Client: My target is a YwqK family antitoxin from a Hymenobacter toxin-antitoxin system.

Target sequence: MSDLLTSCASWPLSHAHNHHDAKGQRHGRWQEYFDVAEKQLANQGRYRHGRPVGLWRYYNPAQQLERKERFLRVPPQQLAITYYYATGQIAREGKAKYVLRPDGAQFYWFGEWKRYSESGHLQASEYYVKGQLQGKMR

Starting antibody Fv: VH: QVQLQQSGAEVKKPGSSVKVSCKASGGTFNDLDFSWVRQAPGQGLEWMGGIIPIFRIINYAQKFQGRVTITADESTSTAYMELSSLRSEDTAVYYCAQSVASNYPFAYWGKGTLVTVSS VL: SYVLTQPPSASGTPGQRVAISCSGSNSDLGGASVHWYQQLPGAAPKLLIYSNKYRASGVPDRFSGSNSGTSASLAISRLQSEDEADYYCAAYLPSGRTYVFGGGTKVTVL

Consultant: All structures and binding outcomes here are computational estimates, and none has been measured.

Client: Numbering each chain sequentially, with H: for heavy, L: for light and no prefix for the target, what affinity change is expected from asparagine in place of H:Arg56?

Consultant: None to speak of. Both residues hydrogen-bond to Ala105 backbone to backbone, which needs no particular side chain. Asparagine adds a hydrogen bond to the Asp103 backbone and rests against Gly104, without predicted benefit.

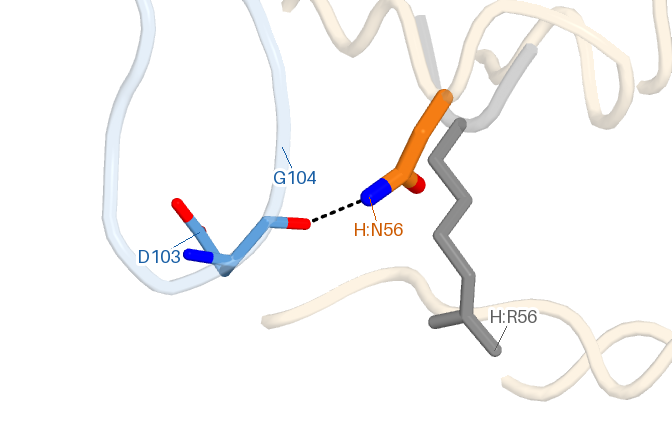
Asparagine in place of H:Arg56 near Asp103 and Gly104, with the old side chain gray, the new one orange and target residues blue. Throughout, dashed lines are the polar contacts of just the one model drawn; the discussion ignores those that don't recur across predictions.

Client: Good or bad for binding: glutamate in place of L:Ser51?

Consultant: Bad, by prediction. This CDR-L2 serine only grazes Pro61. Glutamate brushes Asn60 and Glu66 instead, and the pose shifts. Bringing a negative charge near Glu66 may be the cost.

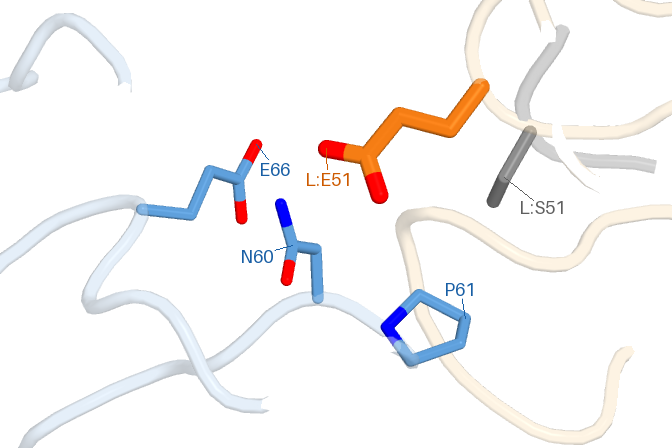
Glutamate in place of L:Ser51, with Asn60, Pro61 and Glu66.

Client: Imagine tryptophan in place of L:Tyr54. How would affinity compare with the parent, the best design so far?

Consultant: It is predicted to be comparable. Tyrosine already lies against Pro61, and the larger ring extends that contact to Ala62, apparently to little effect.

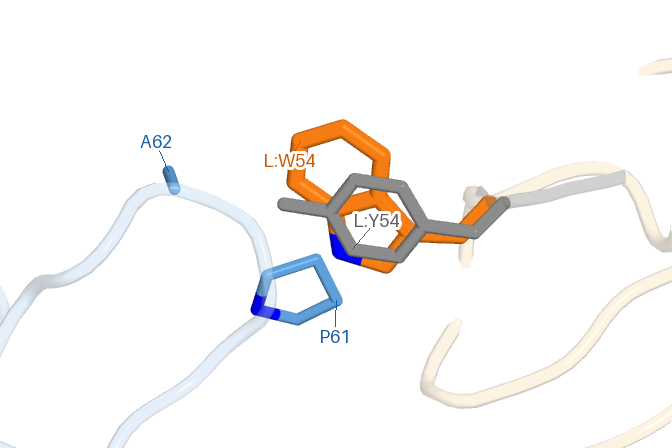
Tryptophan in place of L:Tyr54, beside Pro61 and Ala62.

Client: Is glutamine in place of L:Gly96 worth synthesizing for tighter binding?

Consultant: Likely so: predicted binding improves, and this becomes the parent. The CDR-L3 glycine only skims Phe107, Tyr108 and Gly131, whereas glutamine settles against Gly131.

The pose also shifts. H:Asp31 gains a hydrogen bond to His20, and H:Ile54 engages Tyr47 and Trp56. Contacts lapse between H:Phe55 and Tyr47, H:Arg56 and Ala105, and L:Ser95 and Tyr128. The benefit could come from local filling or this wider rearrangement.

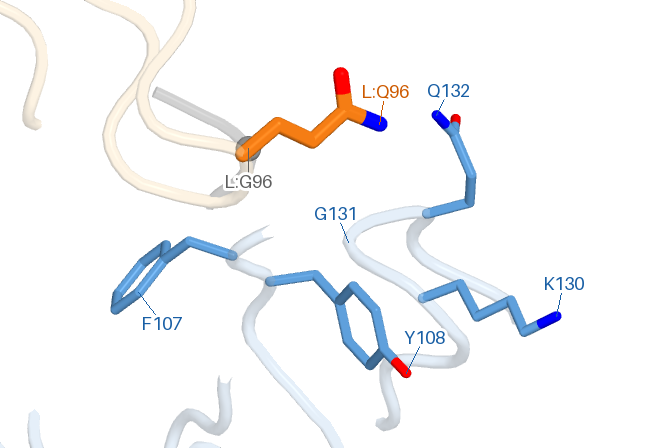
Glutamine in place of L:Gly96, with Phe107, Tyr108 and Lys130 to Gln132.

Client: Is a variant with leucines in place of H:Phe55, H:Ile57 and L:Gly31, plus proline in place of L:Ser95, an improvement?

Consultant: Yes, a predicted improvement, and all four replacements carry forward. L:Leu31 reaches Tyr83 and Arg92, where glycine has no lasting contact. L:Pro95 keeps serine's packing on Trp109 and Gly131 and its backbone bond to Trp109, loses the hydrogen bond to Gly131, and adds packing on Tyr128. H:Leu55 retains Pro52 but gives up Phe71 and Tyr98, while H:Leu57 keeps Tyr98 and Ala105.

The pose moves again, trading the recent heavy-chain gains for contacts with Arg26 and restoring the H:Arg56 backbone bond. Added nonpolar contact and a stiffer CDR-L3 are plausible reasons, but no single replacement can take the credit.

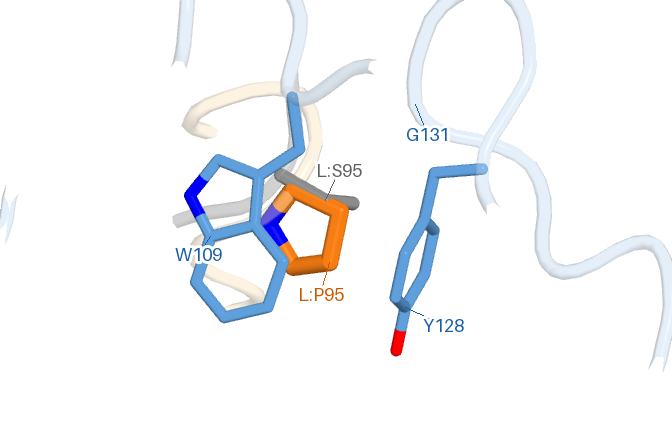
Proline in place of L:Ser95, with Trp109, Tyr128 and Gly131.

Client: On this parent, what affinity change is expected from asparagine in place of H:Arg56?

Consultant: Essentially none, so arginine stays. The backbone bond to Ala105 again survives, suggesting that the main chain matters most here. Elsewhere, L:Asp28 switches its salt bridge from Arg92 to Lys136.

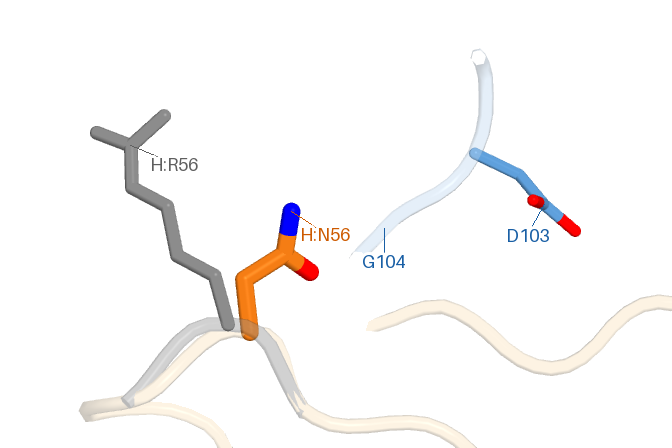
Asparagine in place of H:Arg56, shown with Asp103 and Gly104.

Client: Good or bad: glutamine in place of H:Leu57, aspartates in place of H:Ile58 and L:Tyr50, and lysine in place of L:Tyr54?

Consultant: Very bad in the prediction, which finds no reliable binding arrangement. In the parent, H:Leu57 covers Tyr98 and Ala105, and H:Ile58 lies against Asp103 while pairing with the Ala105 backbone. Both tyrosines contact Pro61, and framework L:Tyr50 also meets Phe34. Polar replacements probably undermine both patches, and H:Asp58 could repel Asp103, but their effects cannot be separated.

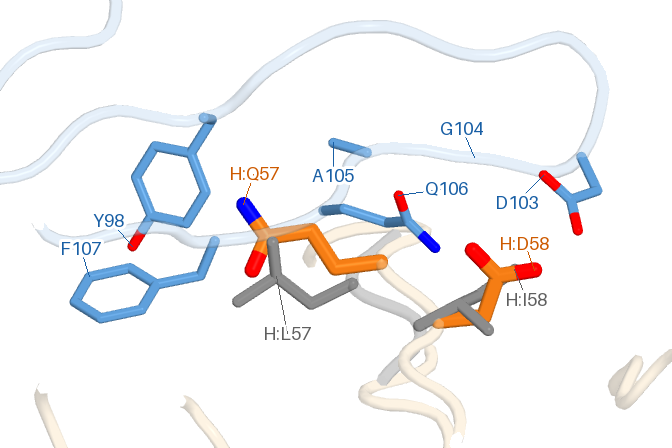
Glutamine in place of H:Leu57 and aspartate in place of H:Ile58, overlaid on the parent's pose near Tyr98 and Asp103 to Phe107.

Client: Imagine only alanine in place of H:Ile54. How would affinity compare?

Consultant: Roughly unchanged, by prediction. Alanine still touches Arg26, so isoleucine's extra bulk seems dispensable. Elsewhere, L:Asp28 gains a salt bridge to Lys136 but also approaches the like-charged Glu126.

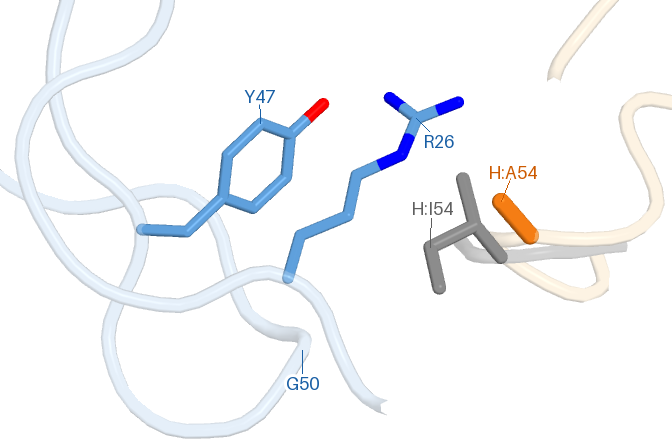
Alanine in place of H:Ile54, with Arg26, Tyr47 and Gly50.

Client: Is glycine in place of H:Ala101 worth making?

Consultant: Probably not, as predicted binding is unchanged. This CDR-H3 position is marginal either way: alanine grazes Ala42, and glycine grazes Glu32. The pose shifts, exchanging some Arg26 contacts and the H:Arg56 backbone bond for contacts with His20, Tyr47 and Pro52.

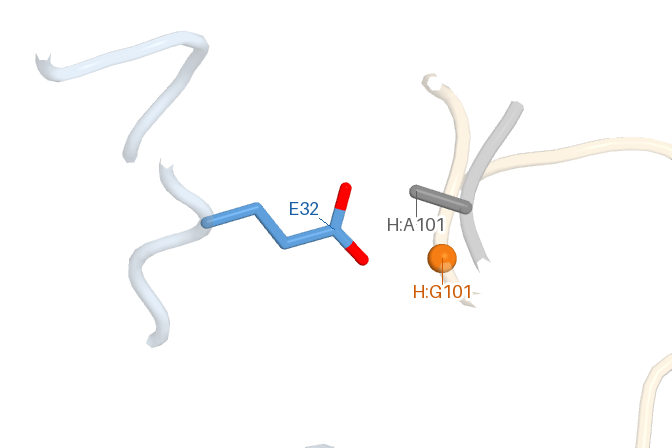
Glycine in place of H:Ala101 near Glu32, with the parent overlaid on the new pose.

Client: Does the parent improve with isoleucine in place of H:Leu57, threonine in place of H:Asn103, lysine in place of L:Leu29 and asparagine in place of L:Arg97?

Consultant: No, it is a predicted step backward. H:Ile57 keeps Ala105 but loses Tyr98. H:Thr103 stays on Phe34 without asparagine's hydrogen bonds to Glu66 and the Tyr59 backbone. L:Asn97 stays on Phe107 but forfeits the Glu69 salt bridge, though it also removes a like charge near Arg67. Neither residue at L:29 makes steady contact.

In the shifted pose, H:Tyr104 gains a hydrogen bond to the Phe34 backbone, while H:Asn30 and L:Asp28 lose their bonds to Arg26 and Arg92. Lost polar pairings may explain the decline, though no replacement is isolated.

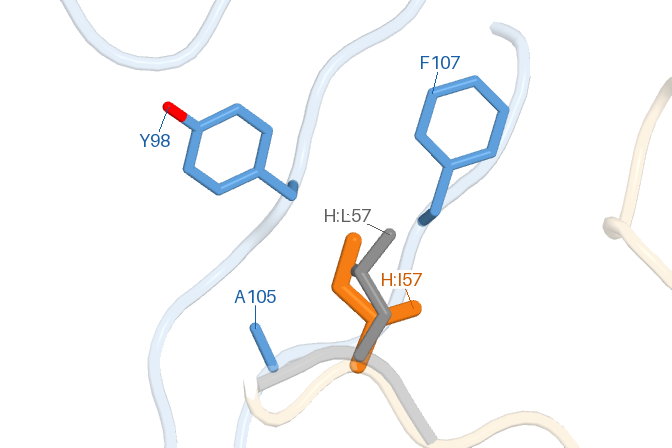
Isoleucine in place of H:Leu57, with Tyr98, Ala105 and Phe107.

Client: What affinity change is expected from asparagine in place of L:Asp28?

Consultant: Nothing appreciable. Removing this CDR-L1 charge reduces the Arg92 salt bridge to a glancing touch, and some contacts with Arg26, Pro52 and Phe34 lapse. The bridge seems optional, though the contacts don't explain why these losses cost so little.

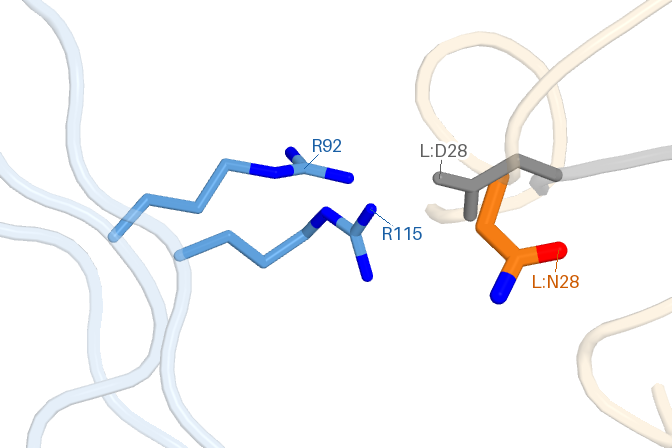
Asparagine in place of L:Asp28, near Arg92 and Arg115.

Client: Good or bad: isoleucine in place of L:Tyr54?

Consultant: Neither, according to the prediction. Isoleucine keeps Pro61 and adds Phe34, while several heavy-chain contacts reshuffle, including H:Tyr104 leaving Phe34. With tryptophan also tolerated, nonpolar surface seems sufficient here, with or without a ring.

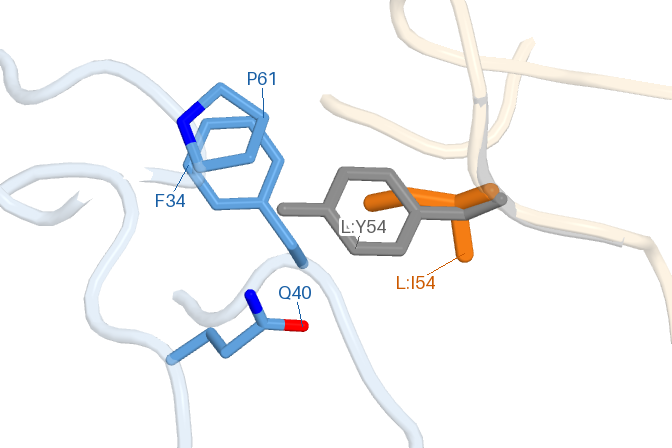
Isoleucine in place of L:Tyr54, with Phe34, Gln40 and Pro61 and the parent overlaid on the new pose.

Client: Imagine arginine in place of H:Asn103, threonine in place of L:Asp28, methionine in place of L:Leu31 and isoleucine in place of L:Tyr50. How would affinity compare?

Consultant: Predicted affinity is about the same. H:Arg103 keeps Phe34 and trades asparagine's hydrogen bonds for packing and a backbone hydrogen bond at Tyr33. L:Thr28 loses the Arg92 salt bridge, L:Met31 preserves contact with Tyr83 and Arg92, and L:Ile50 lets go of Phe34 and Pro61. Gains may offset losses, or the lost contacts may matter little.

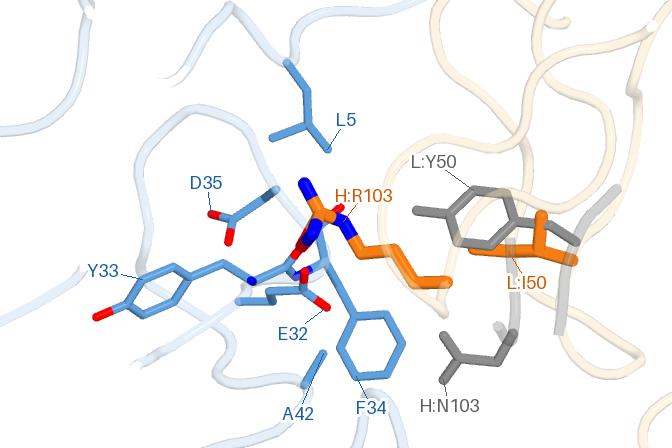
Arginine in place of H:Asn103 and isoleucine in place of L:Tyr50 near Glu32 to Asp35, with the parent overlaid on the new pose.

Client: Is it worth synthesizing arginine in place of H:Leu57, histidine in place of H:Tyr104, and lysines in place of L:Tyr54 and L:Pro94?

Consultant: No. Predicted binding is far worse, and no credible pose emerges. In the parent, H:Leu57 contacts Tyr98 and Ala105, H:Tyr104 meets Phe34, L:Tyr54 covers Pro61, and L:Pro94 lies on Trp109 and hydrogen-bonds to it through the backbone. Charged or more polar side chains probably suit these surfaces poorly. Both collapsed variants share L:Lys54 and a polar residue at H:57, making these suspects, though neither is tested alone.

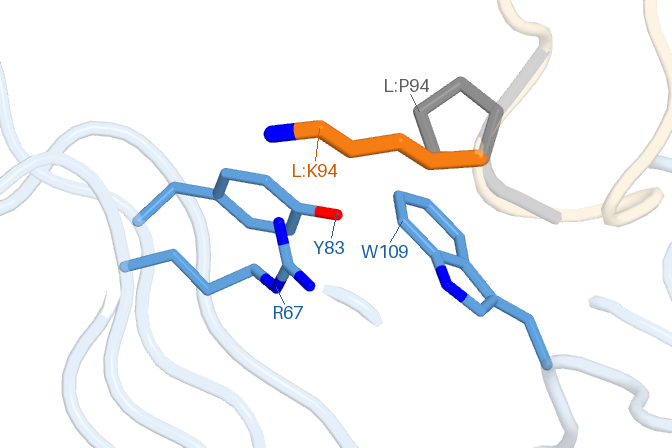
Lysine in place of L:Pro94, overlaid on the parent's pose with Arg67, Tyr83 and Trp109.

Client: Which design is best overall?

Consultant: The one carrying H:Leu55, H:Leu57, L:Leu31, L:Pro95 and L:Gln96. It is predicted to bind far better than the start, with a confidently modelled interface.

Its sequence: VH: QVQLQQSGAEVKKPGSSVKVSCKASGGTFNDLDFSWVRQAPGQGLEWMGGIIPILRLINYAQKFQGRVTITADESTSTAYMELSSLRSEDTAVYYCAQSVASNYPFAYWGKGTLVTVSS VL: SYVLTQPPSASGTPGQRVAISCSGSNSDLGLASVHWYQQLPGAAPKLLIYSNKYRASGVPDRFSGSNSGTSASLAISRLQSEDEADYYCAAYLPPQRTYVFGGGTKVTVL

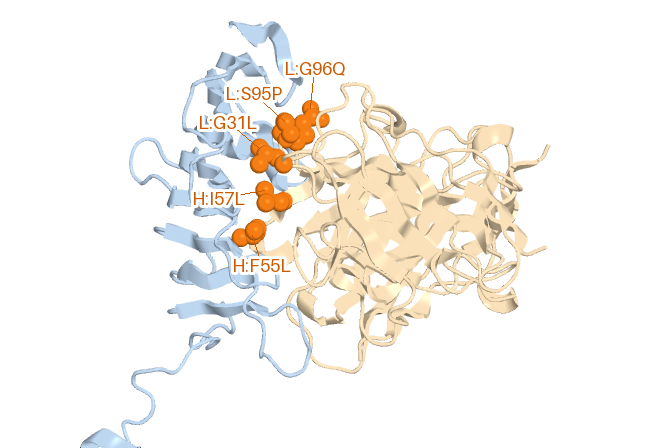
The final complex, with the target pale blue, the binder pale orange and side chains that differ from the start as orange spheres.

Client: What does this target want from a binder?

Consultant: The predictions favor nonpolar cover of its exposed rings, supported by backbone hydrogen bonds. In CDR-L3, that means prolines at L:94 and L:95 against Trp109, and glutamine rather than glycine at L:96, where it finally contacts Tyr108, Gly131 and the Lys130 backbone. L:Arg97 bridges to Glu69 beside Phe107. Leucine, or perhaps methionine, suits L:31 against Tyr83 and Arg92.

In CDR-H2, they favor aliphatic residues at H:57 and H:58, along Tyr98, Ala105 and Asp103, with the backbone paired to Ala105. H:Val100, H:Asn103 and H:Tyr104 surround Phe34, while L:54 accepts tyrosine, tryptophan or isoleucine over Pro61. Several of these preferences rest on grouped replacements.

The replacements tried singly at H:54, H:56, H:101 and L:28 make little predicted difference. The predictions argue against glutamate at L:51 near Glu66, against stripping the polar pairings of H:Asn103 and L:Arg97 together, and above all against making several nonpolar contact residues polar or charged at once.